User: The target is a Bacteroidota protein annotated as polyketide cyclase / dehydrase and lipid transport.

Target sequence: MENENNVVFTKIEIQATPEQVWNVLTDWNMLKEWSSSFIGISVSKPVKGEKFVSYFKNPLSSGNIALEHICTEYEEGVKFGWSGDIIGKIKDHHVYSLEPTPSGTTLFKQEDGLHGPHSKFFNFLAEHKMTAMYKRFNKELKIRVESIYLKY

Starting binder: MRLKMIVANFPSDEELRRFIAKYVKENGISLSELEKELVEMSKFNKESAEFVRRLRNIVKKYIKRIER

This is the structural model for those sequences.
């Protein structure tokens, strides 16, 4: 792919270990209980190089959006990523990643971008419209994880 | 992220038009240059044709308005 840099980058610190964050993130059947955006996948476990479907709530309706992807990364406790066809020869690359901090907490990162010929306009659209949804997901994940693992 | 998610965040042609105007201004290109890019993109994936057609229609309306 030409220009492999993503254009949407978000992060949040979660007061839990990477293993604890990962367990909540990848409990696919429970995603819809706490997430207002990413709510599930079509397989029990993604496999690098294999197709799967992700499900998202439609931000404008009560319906869901089903998106076909190929899993690009699946490293337990570390990262989960996908790519899919967008328009023309453009593909996305969306990655969730977990980085341990020196204090034993997790820096949860979400990044996304469109890659391929003539992608600039579509990256402009994505950057301006998708960042808020990704930040909201990060906050929802933080709240869910900490409600499970962080006691008074 | 798929085109369906981008489309879902643009409920009206008016909002898309504003983003097109902002994009061409910020990037120093013409509406005709953008329209040519959209034509090239449509050659590679027929399944995206609806959104590309919507964008092209918006761009064509702008070109006609400016060229009057």
């Amino acid at each position: 792919m030409e220009n492999e840099n993503n254009v949407v980058f978000t992060k949040i610190e979660i007061q839990a270990t990477p293993e604890q964050v990962w367990n909540v993130l990848t409990d696919w059947n429970m995603l819809k209980e706490w997430s207002s955006s990413f709510i599930g996948i079509s397989v029990s476990k993604p496999v690098k190089g294999e197709k799967f479907v992700s499900y998202f709530k439609n931000p404008l309706s009560s319906g869901n959006i089903a998106l076909e992807h190929i899993c690009t990364e699946y490293e337990e406790g570390v990262k989960f990523g996908w790519s899919g066809d967008i328009i023309g020869k453009i593909k996305d690359h969306h990655v969730y990643s977990l980085e341990p901090t020196p204090s034993g907490t997790t820096l949860f990162k979400q990044e996304d971008g469109l890659h391929g010929p003539h992608s600039k306009f579509f990256n402009f659209l994505a950057e301006h419209k998708m960042t808020a949804m990704y930040k909201r997901f990060n906050k929802e994940l933080k709240i869910r994880v900490e409600s499970i693992y962080l006691k008074y | 992220m798929r085109l369906k998610m981008i489309v879902a965040n643009f409920p009206s042609d008016e909002e898309l038009r504003r983003f097109i105007a902002k994009y061409v201004k910020e990037n120093g290109i013409s509406l005709s240059e953008l329209e040519k890019e959209l034509v090239e993109m449509s050659k590679f994936n027929k399944e995206s044709a609806e959104f590309v057609r919507r964008l092209r229609n918006i761009v064509k309306k702008y070109i006609k308005r400016i060229e009057r």

All structures and binding effects here are computed estimates that experiments would have to confirm.

In the first round, is the binder with Tyr23Leu and Leu55Tyr stronger or weaker than the starting baseline?

Advisor: Much weaker, by prediction. In the baseline, Tyr23 lies against target Lys120, Phe121 and Phe124, and Leu55 against target Phe121 and Phe122. The variant has no reliable placement. Losing a ring or crowding this aromatic patch could each be responsible.

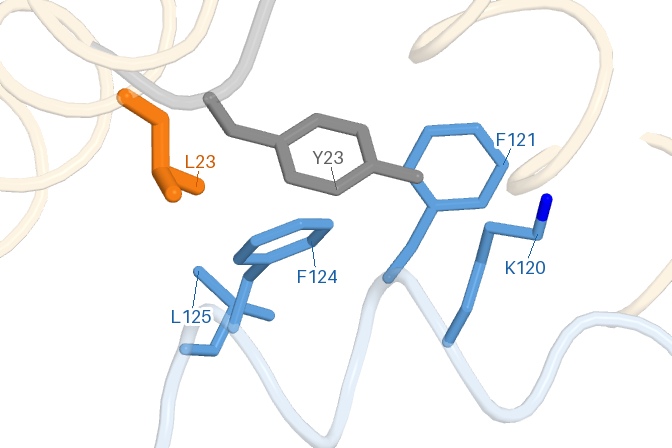
Tyr23Leu by target Lys120, Phe121, Phe124 and Leu125, with the old side chain gray, the new one orange and the target blue. In every panel, a dashed line is a polar contact in that particular model; the text counts only contacts that most of the models share.

User: If the baseline acquires Ala8Trp and Pro11Val, which way would binding move?

Advisor: Probably nowhere, according to the model. Ala8 and Pro11 touch target Pro59 and Leu60, respectively. The binder shifts so that Trp8 meets target Phe122, Leu125, Ala126 and Lys129, while Val11 only grazes Lys129. Binder Lys4 trades target Ile65 and Leu67 for salt bridges to Asp92 and Asp112. Gains and losses seem to cancel, and the baseline stands.

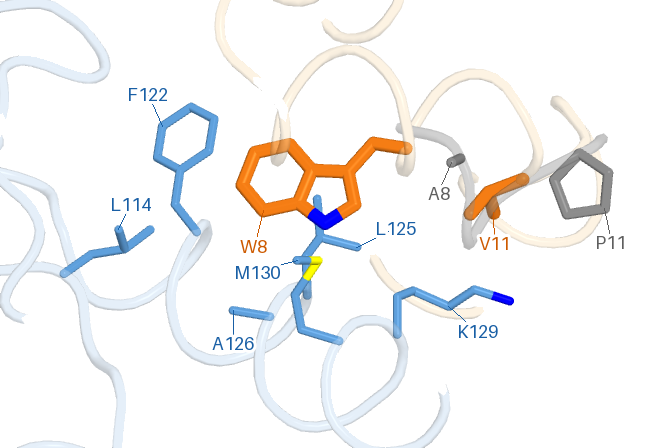
Ala8Trp and Pro11Val near target Phe122, Leu125, Ala126 and Lys129, with the old binder laid onto the new pose.

User: Does Phe44Glu raise, lower or preserve binding?

Advisor: It is predicted to preserve it. Phe44, in the third helix, rests on target Gly88 and Lys89, which Glu44 hardly reaches. The ring apparently adds little. The baseline is unchanged.

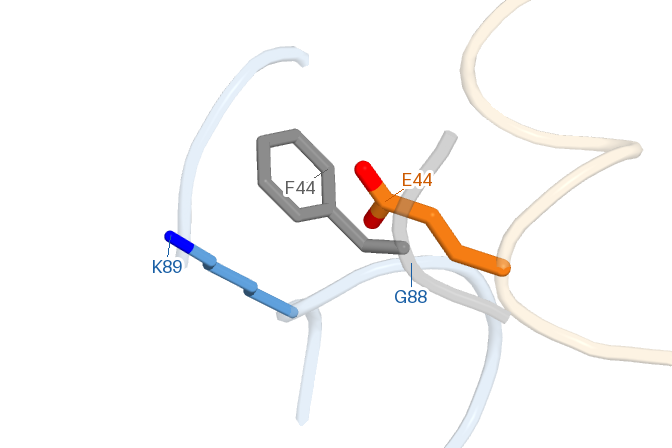
Phe44Glu beside target Gly88 and Lys89.

User: What is the effect of Leu38Asp?

Advisor: Negative, and strongly so in the prediction. Leu38 sits against target Phe122, and with Asp38 the model finds no convincing complex. A short, charged side chain likely loses water there without replacing leucine's nonpolar contact.

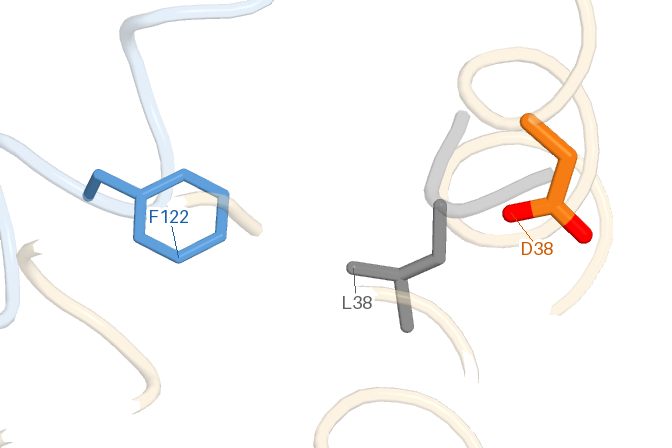
Leu38Asp by target Phe122, with the variant laid onto the earlier pose.

User: Would ordering Glu15Asp with Glu26Lys give me a better binder?

Advisor: No, the model expects an equivalent one, so neither is kept. Asp15 retains Glu15's salt bridge to target Lys129. Lys26 touches target Phe124 as Glu26 does, suggesting that charge matters little there.

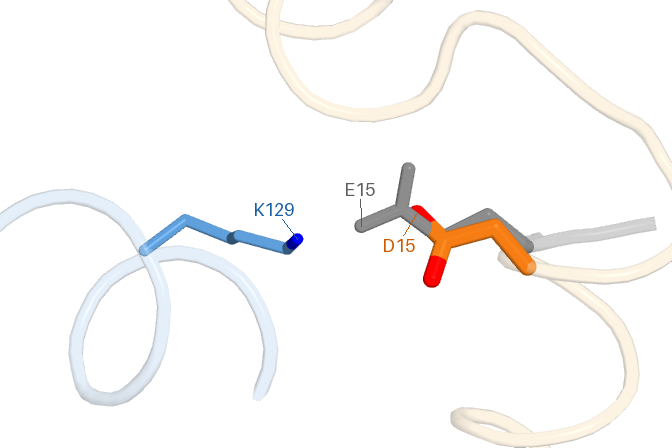
Glu15Asp beside target Lys129.

User: What do you predict for complex formation with Met41Val?

Advisor: It is predicted to be favored. Met41 contacts target His118 and Phe122, and Val41 keeps both while adding Ile87. A compact, branched side chain may fit between these residues better than flexible methionine. This becomes the baseline.

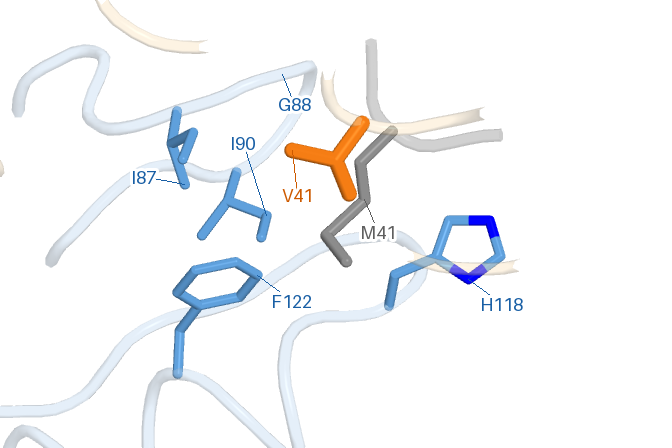
Met41Val among target Ile87, His118 and Phe122.

User: Is the variant with Tyr23Phe and Phe44Tyr stronger or weaker?

Advisor: Neither, it is modelled about on par, and the baseline stays. Phe23 keeps target Lys120, Phe121 and Phe124 but loses tyrosine's hydrogen bond to the Phe121 backbone. Tyr44 still rests on target Gly88 and Lys89. At 23, the ring seems more important than the hydroxyl.

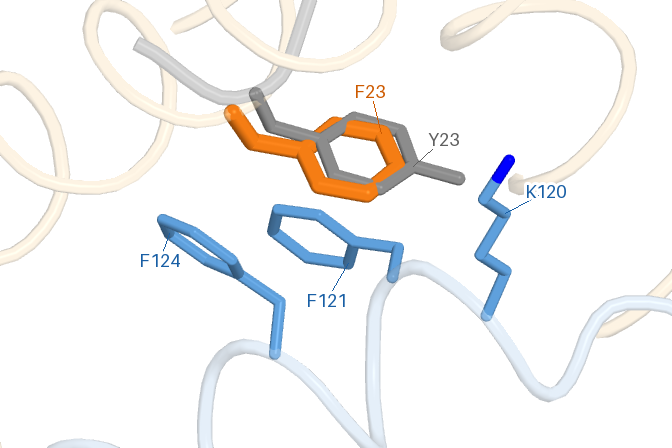
Tyr23Phe against target Lys120, Phe121 and Phe124.

User: Suppose the baseline takes Tyr23Phe with Glu37Arg. Where does binding go?

Advisor: Sharply downward, the model suggests. Tyr23's aromatic contacts and Glu37's contact with target His118 give way to an uncertain pose. Since the previous round tolerates Phe23, suspicion falls on the long, positive Arg37, though it is not tested alone.

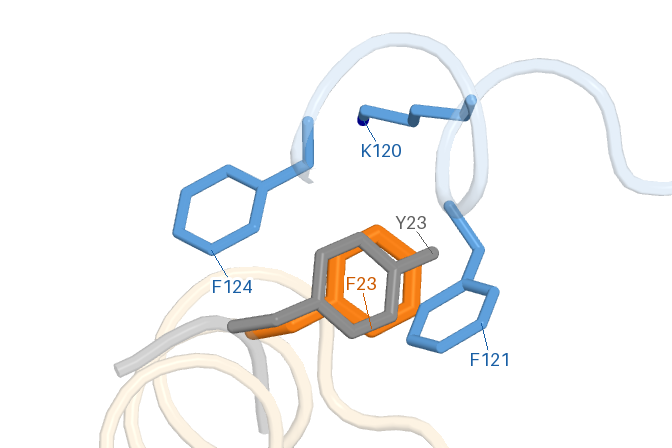
Tyr23Phe near target Lys120, Phe121 and Phe124.

User: Does Ser48Glu raise, lower or preserve binding?

Advisor: The calculation says it preserves it. Ser48, in a loop, touches target Ile87 and hydrogen-bonds to the Gly88 backbone. Glu48 keeps only the Ile87 contact, so that bond looks dispensable. The baseline remains.

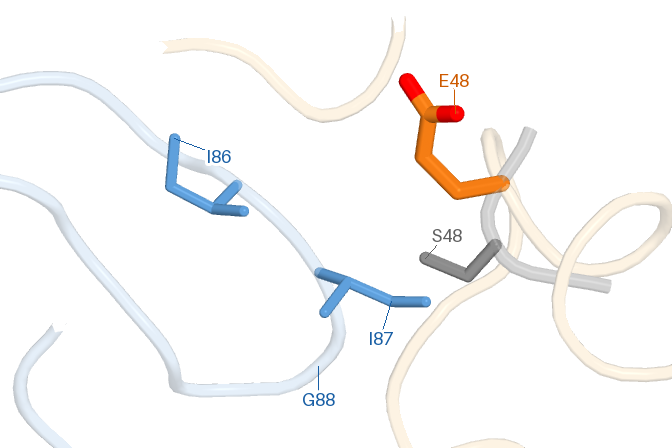
Ser48Glu beside target Ile86, Ile87 and Gly88.

User: What is the effect of Phe44Gln?

Advisor: Neutral, as computed. Gln44 keeps phenylalanine's contacts with target Gly88 and Lys89 and adds a hydrogen bond to the Lys89 backbone. That bond may merely replace one to water, and the replacement is not adopted.

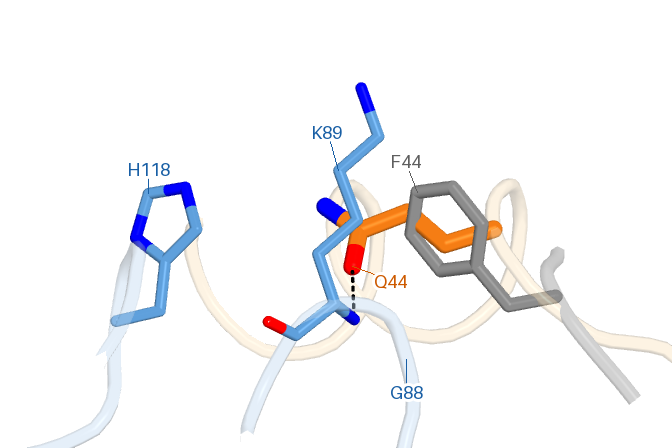
Phe44Gln near target Gly88, Lys89 and His118.

User: Would ordering Lys22Ser get me a better binder?

Advisor: No, a comparable one is expected, leaving the baseline as it is. Ser22 touches target Phe124 just as Lys22 does, and binder Glu26 regains contact with that ring. Lysine's length and charge appear unnecessary.

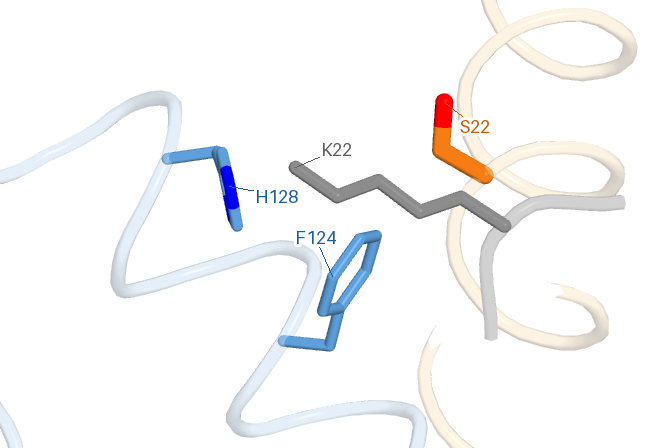
Lys22Ser beside target Phe124 and His128.

User: How would Phe10Val with Phe44Leu affect complex formation?

Advisor: It is predicted to be heavily disfavored. Phe10, in the loop after the first helix, covers target Leu125 and Lys129, while Phe44 meets Gly88 and Lys89. The variant cannot be placed with confidence. Position 44 accepts Glu, Tyr and Gln, so losing the ring at 10 is the likelier cause.

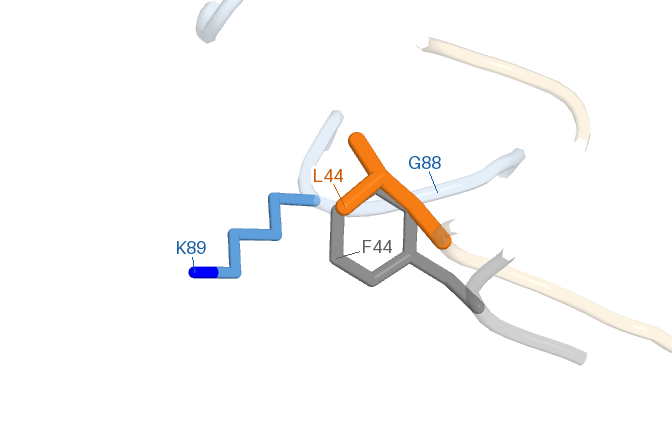
Phe44Leu by target Gly88 and Lys89.

User: Is the Leu34Lys variant stronger or weaker?

Advisor: Far weaker, in the model. Leu34 nestles against target Phe121, whereas Lys34 yields no dependable pose. A charge probably disrupts the nonpolar surroundings of that ring.

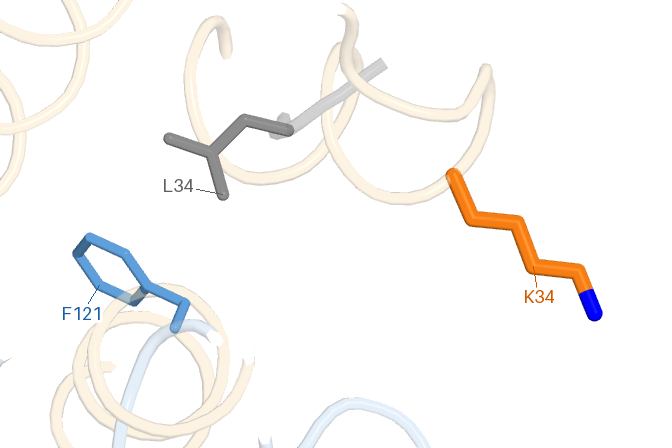
Leu34Lys by target Phe121, with the variant laid onto the earlier pose.

User: If the baseline gains Asn27His, which way does binding move?

Advisor: It is expected to stay flat. Asn27 hydrogen-bonds to target Lys120, while His27 leans on target Phe124 instead. The exchange looks even, and Asn27 stays.

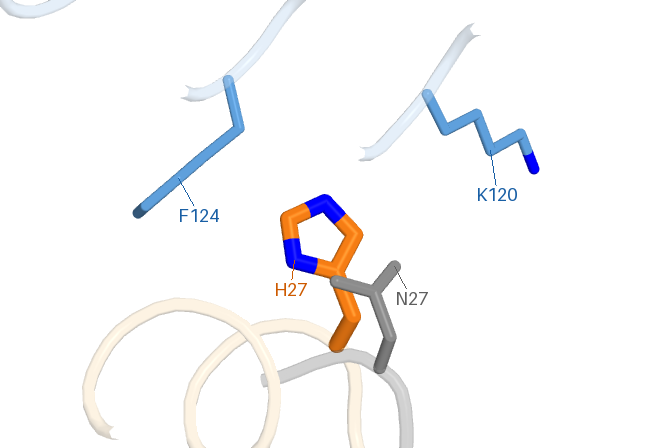
Asn27His between target Lys120 and Phe124.

User: Do Asn27Gln and Leu55Glu raise, lower or preserve binding?

Advisor: They lower predicted binding greatly. No credible pose remains to support position 27's bond to target Lys120 or position 55's packing on Phe121 and Phe122. Since 27 tolerates histidine, a charge against those rings is the main suspect. Both variants that replace Leu55 fare badly, though each carries another change.

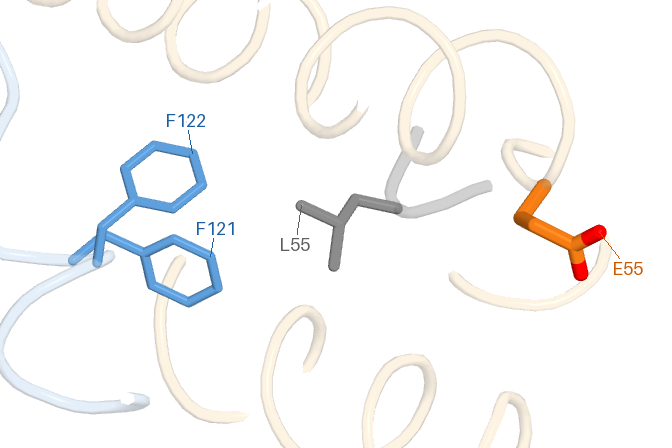
Leu55Glu by target Phe121 and Phe122, with the variant laid onto the earlier pose.

User: What is the effect of Arg2Leu with Glu37Gln?

Advisor: Positive, by prediction. Arg2 touches target Leu67 and forms a salt bridge with Asp92, whereas Leu2 lies against Asp92, Leu114 and Met130. Gln37 keeps Glu37's contact with target His118, without the charge. Nonpolar packing may outweigh the lost bridge, but the credit belongs to the pair, and both join the baseline.

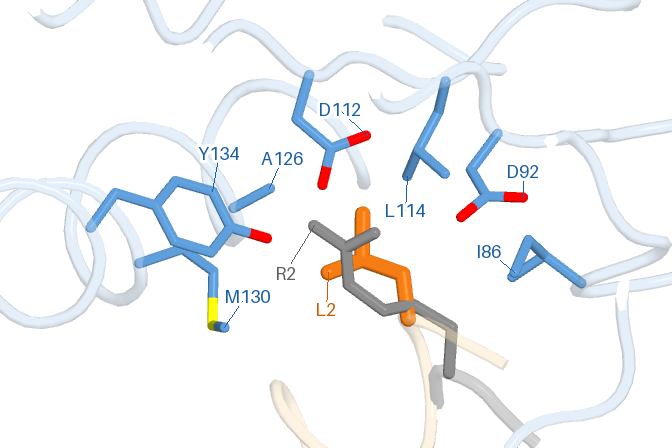
Arg2Leu among target Asp92, Leu114 and Met130.

User: Would ordering Ala8Pro with Leu38Ala give me a better binder?

Advisor: No, a much worse one is predicted. Ala8 touches target Pro59 and Leu38 touches Phe122, but neither replacement holds a steady contact. Proline may distort the first helix, and alanine may be too short to reach the ring. Their effects cannot be separated here.

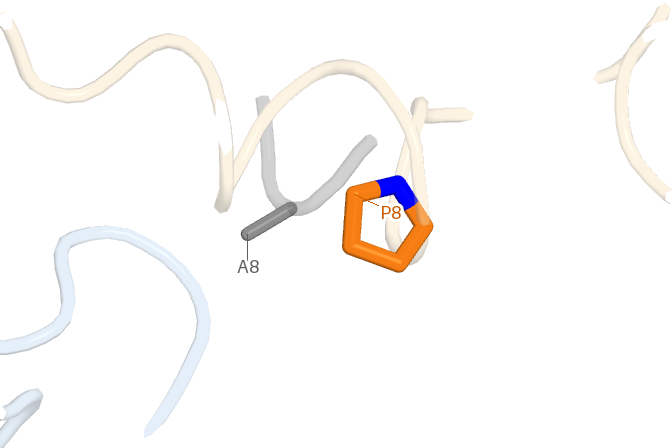
Ala8Pro, with the old binder laid onto the new pose and no target residue close enough to draw.

User: What is the outlook for complex formation with Asn9Met and Ala49Ser?

Advisor: It is computed to be favored, and the pair enters the baseline. Met9 keeps Asn9's packing and backbone hydrogen bond with target Lys129 and also reaches Pro59. Binder Met5 gains target Pro59 too, while Leu16 and Phe19 gain Leu125. Position 49 has no lasting target contact before or after. Methionine's nonpolar reach is a plausible explanation, though Ser49 could help indirectly.

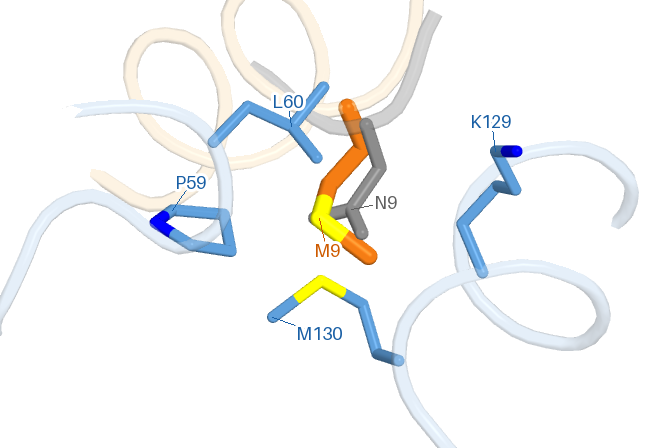
Asn9Met near target Pro59, Leu60 and Lys129.

User: Is the Leu38Tyr variant stronger or weaker?

Advisor: Much weaker, as modelled. Tyr38 fails to keep Leu38's contact with target Phe122, and binder Val52 loses target Ile87. Together with the Asp and Ala variants, this suggests that the site needs a nonpolar side chain of about leucine's size.

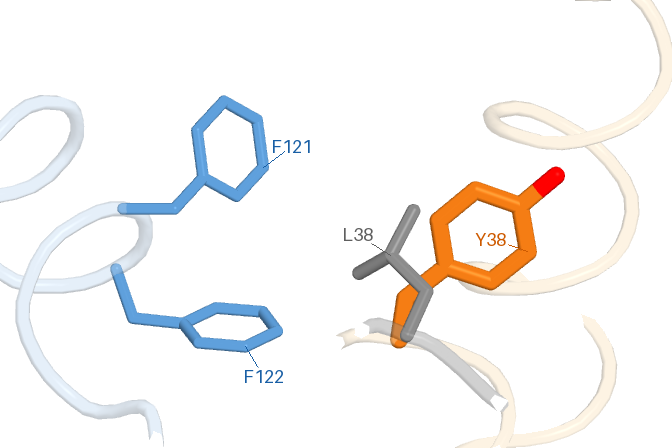
Leu38Tyr by target Phe121 and Phe122.

User: Which design is best overall?

Advisor: The one carrying Arg2Leu, Asn9Met, Glu37Gln, Met41Val and Ala49Ser. It is predicted to bind far better than the start, with a confidently modelled interface.

Final binder: MLLKMIVAMFPSDEELRRFIAKYVKENGISLSELEKQLVEVSKFNKESSEFVRRLRNIVKKYIKRIER

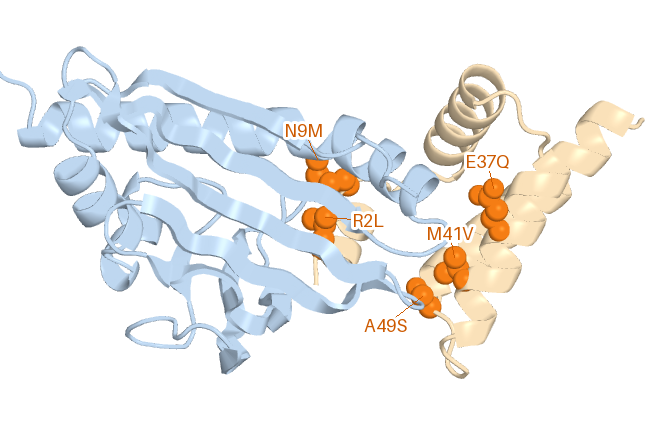
The whole final complex, with the target pale blue, the binder pale orange and side chains that differ from the start as orange spheres.

User: What does this target want from a binder?

Advisor: The predictions favor close nonpolar packing around target Phe121, Phe122, Phe124 and Leu125. On the binder, that means leucine at 34 and 38, compact valine at 41, which also reaches target Ile87, and probably leucine at 55 and rings at 10 and 23. Nearer the binder's N-terminus, they favor Leu2 against target Leu114 and Met130, and Met9 against Pro59 and Lys129, although each arrives with a second replacement.

Binder positions 22, 26, 27, 44 and 48 look permissive, and either acid at 15 pairs with target Lys129. New hydrogen bonds or salt bridges do not by themselves assure a predicted gain. The models argue against charges facing target Phe121 and Phe122 and against a poor size match at binder position 38, and more tentatively against arginine at 37 and proline at 8.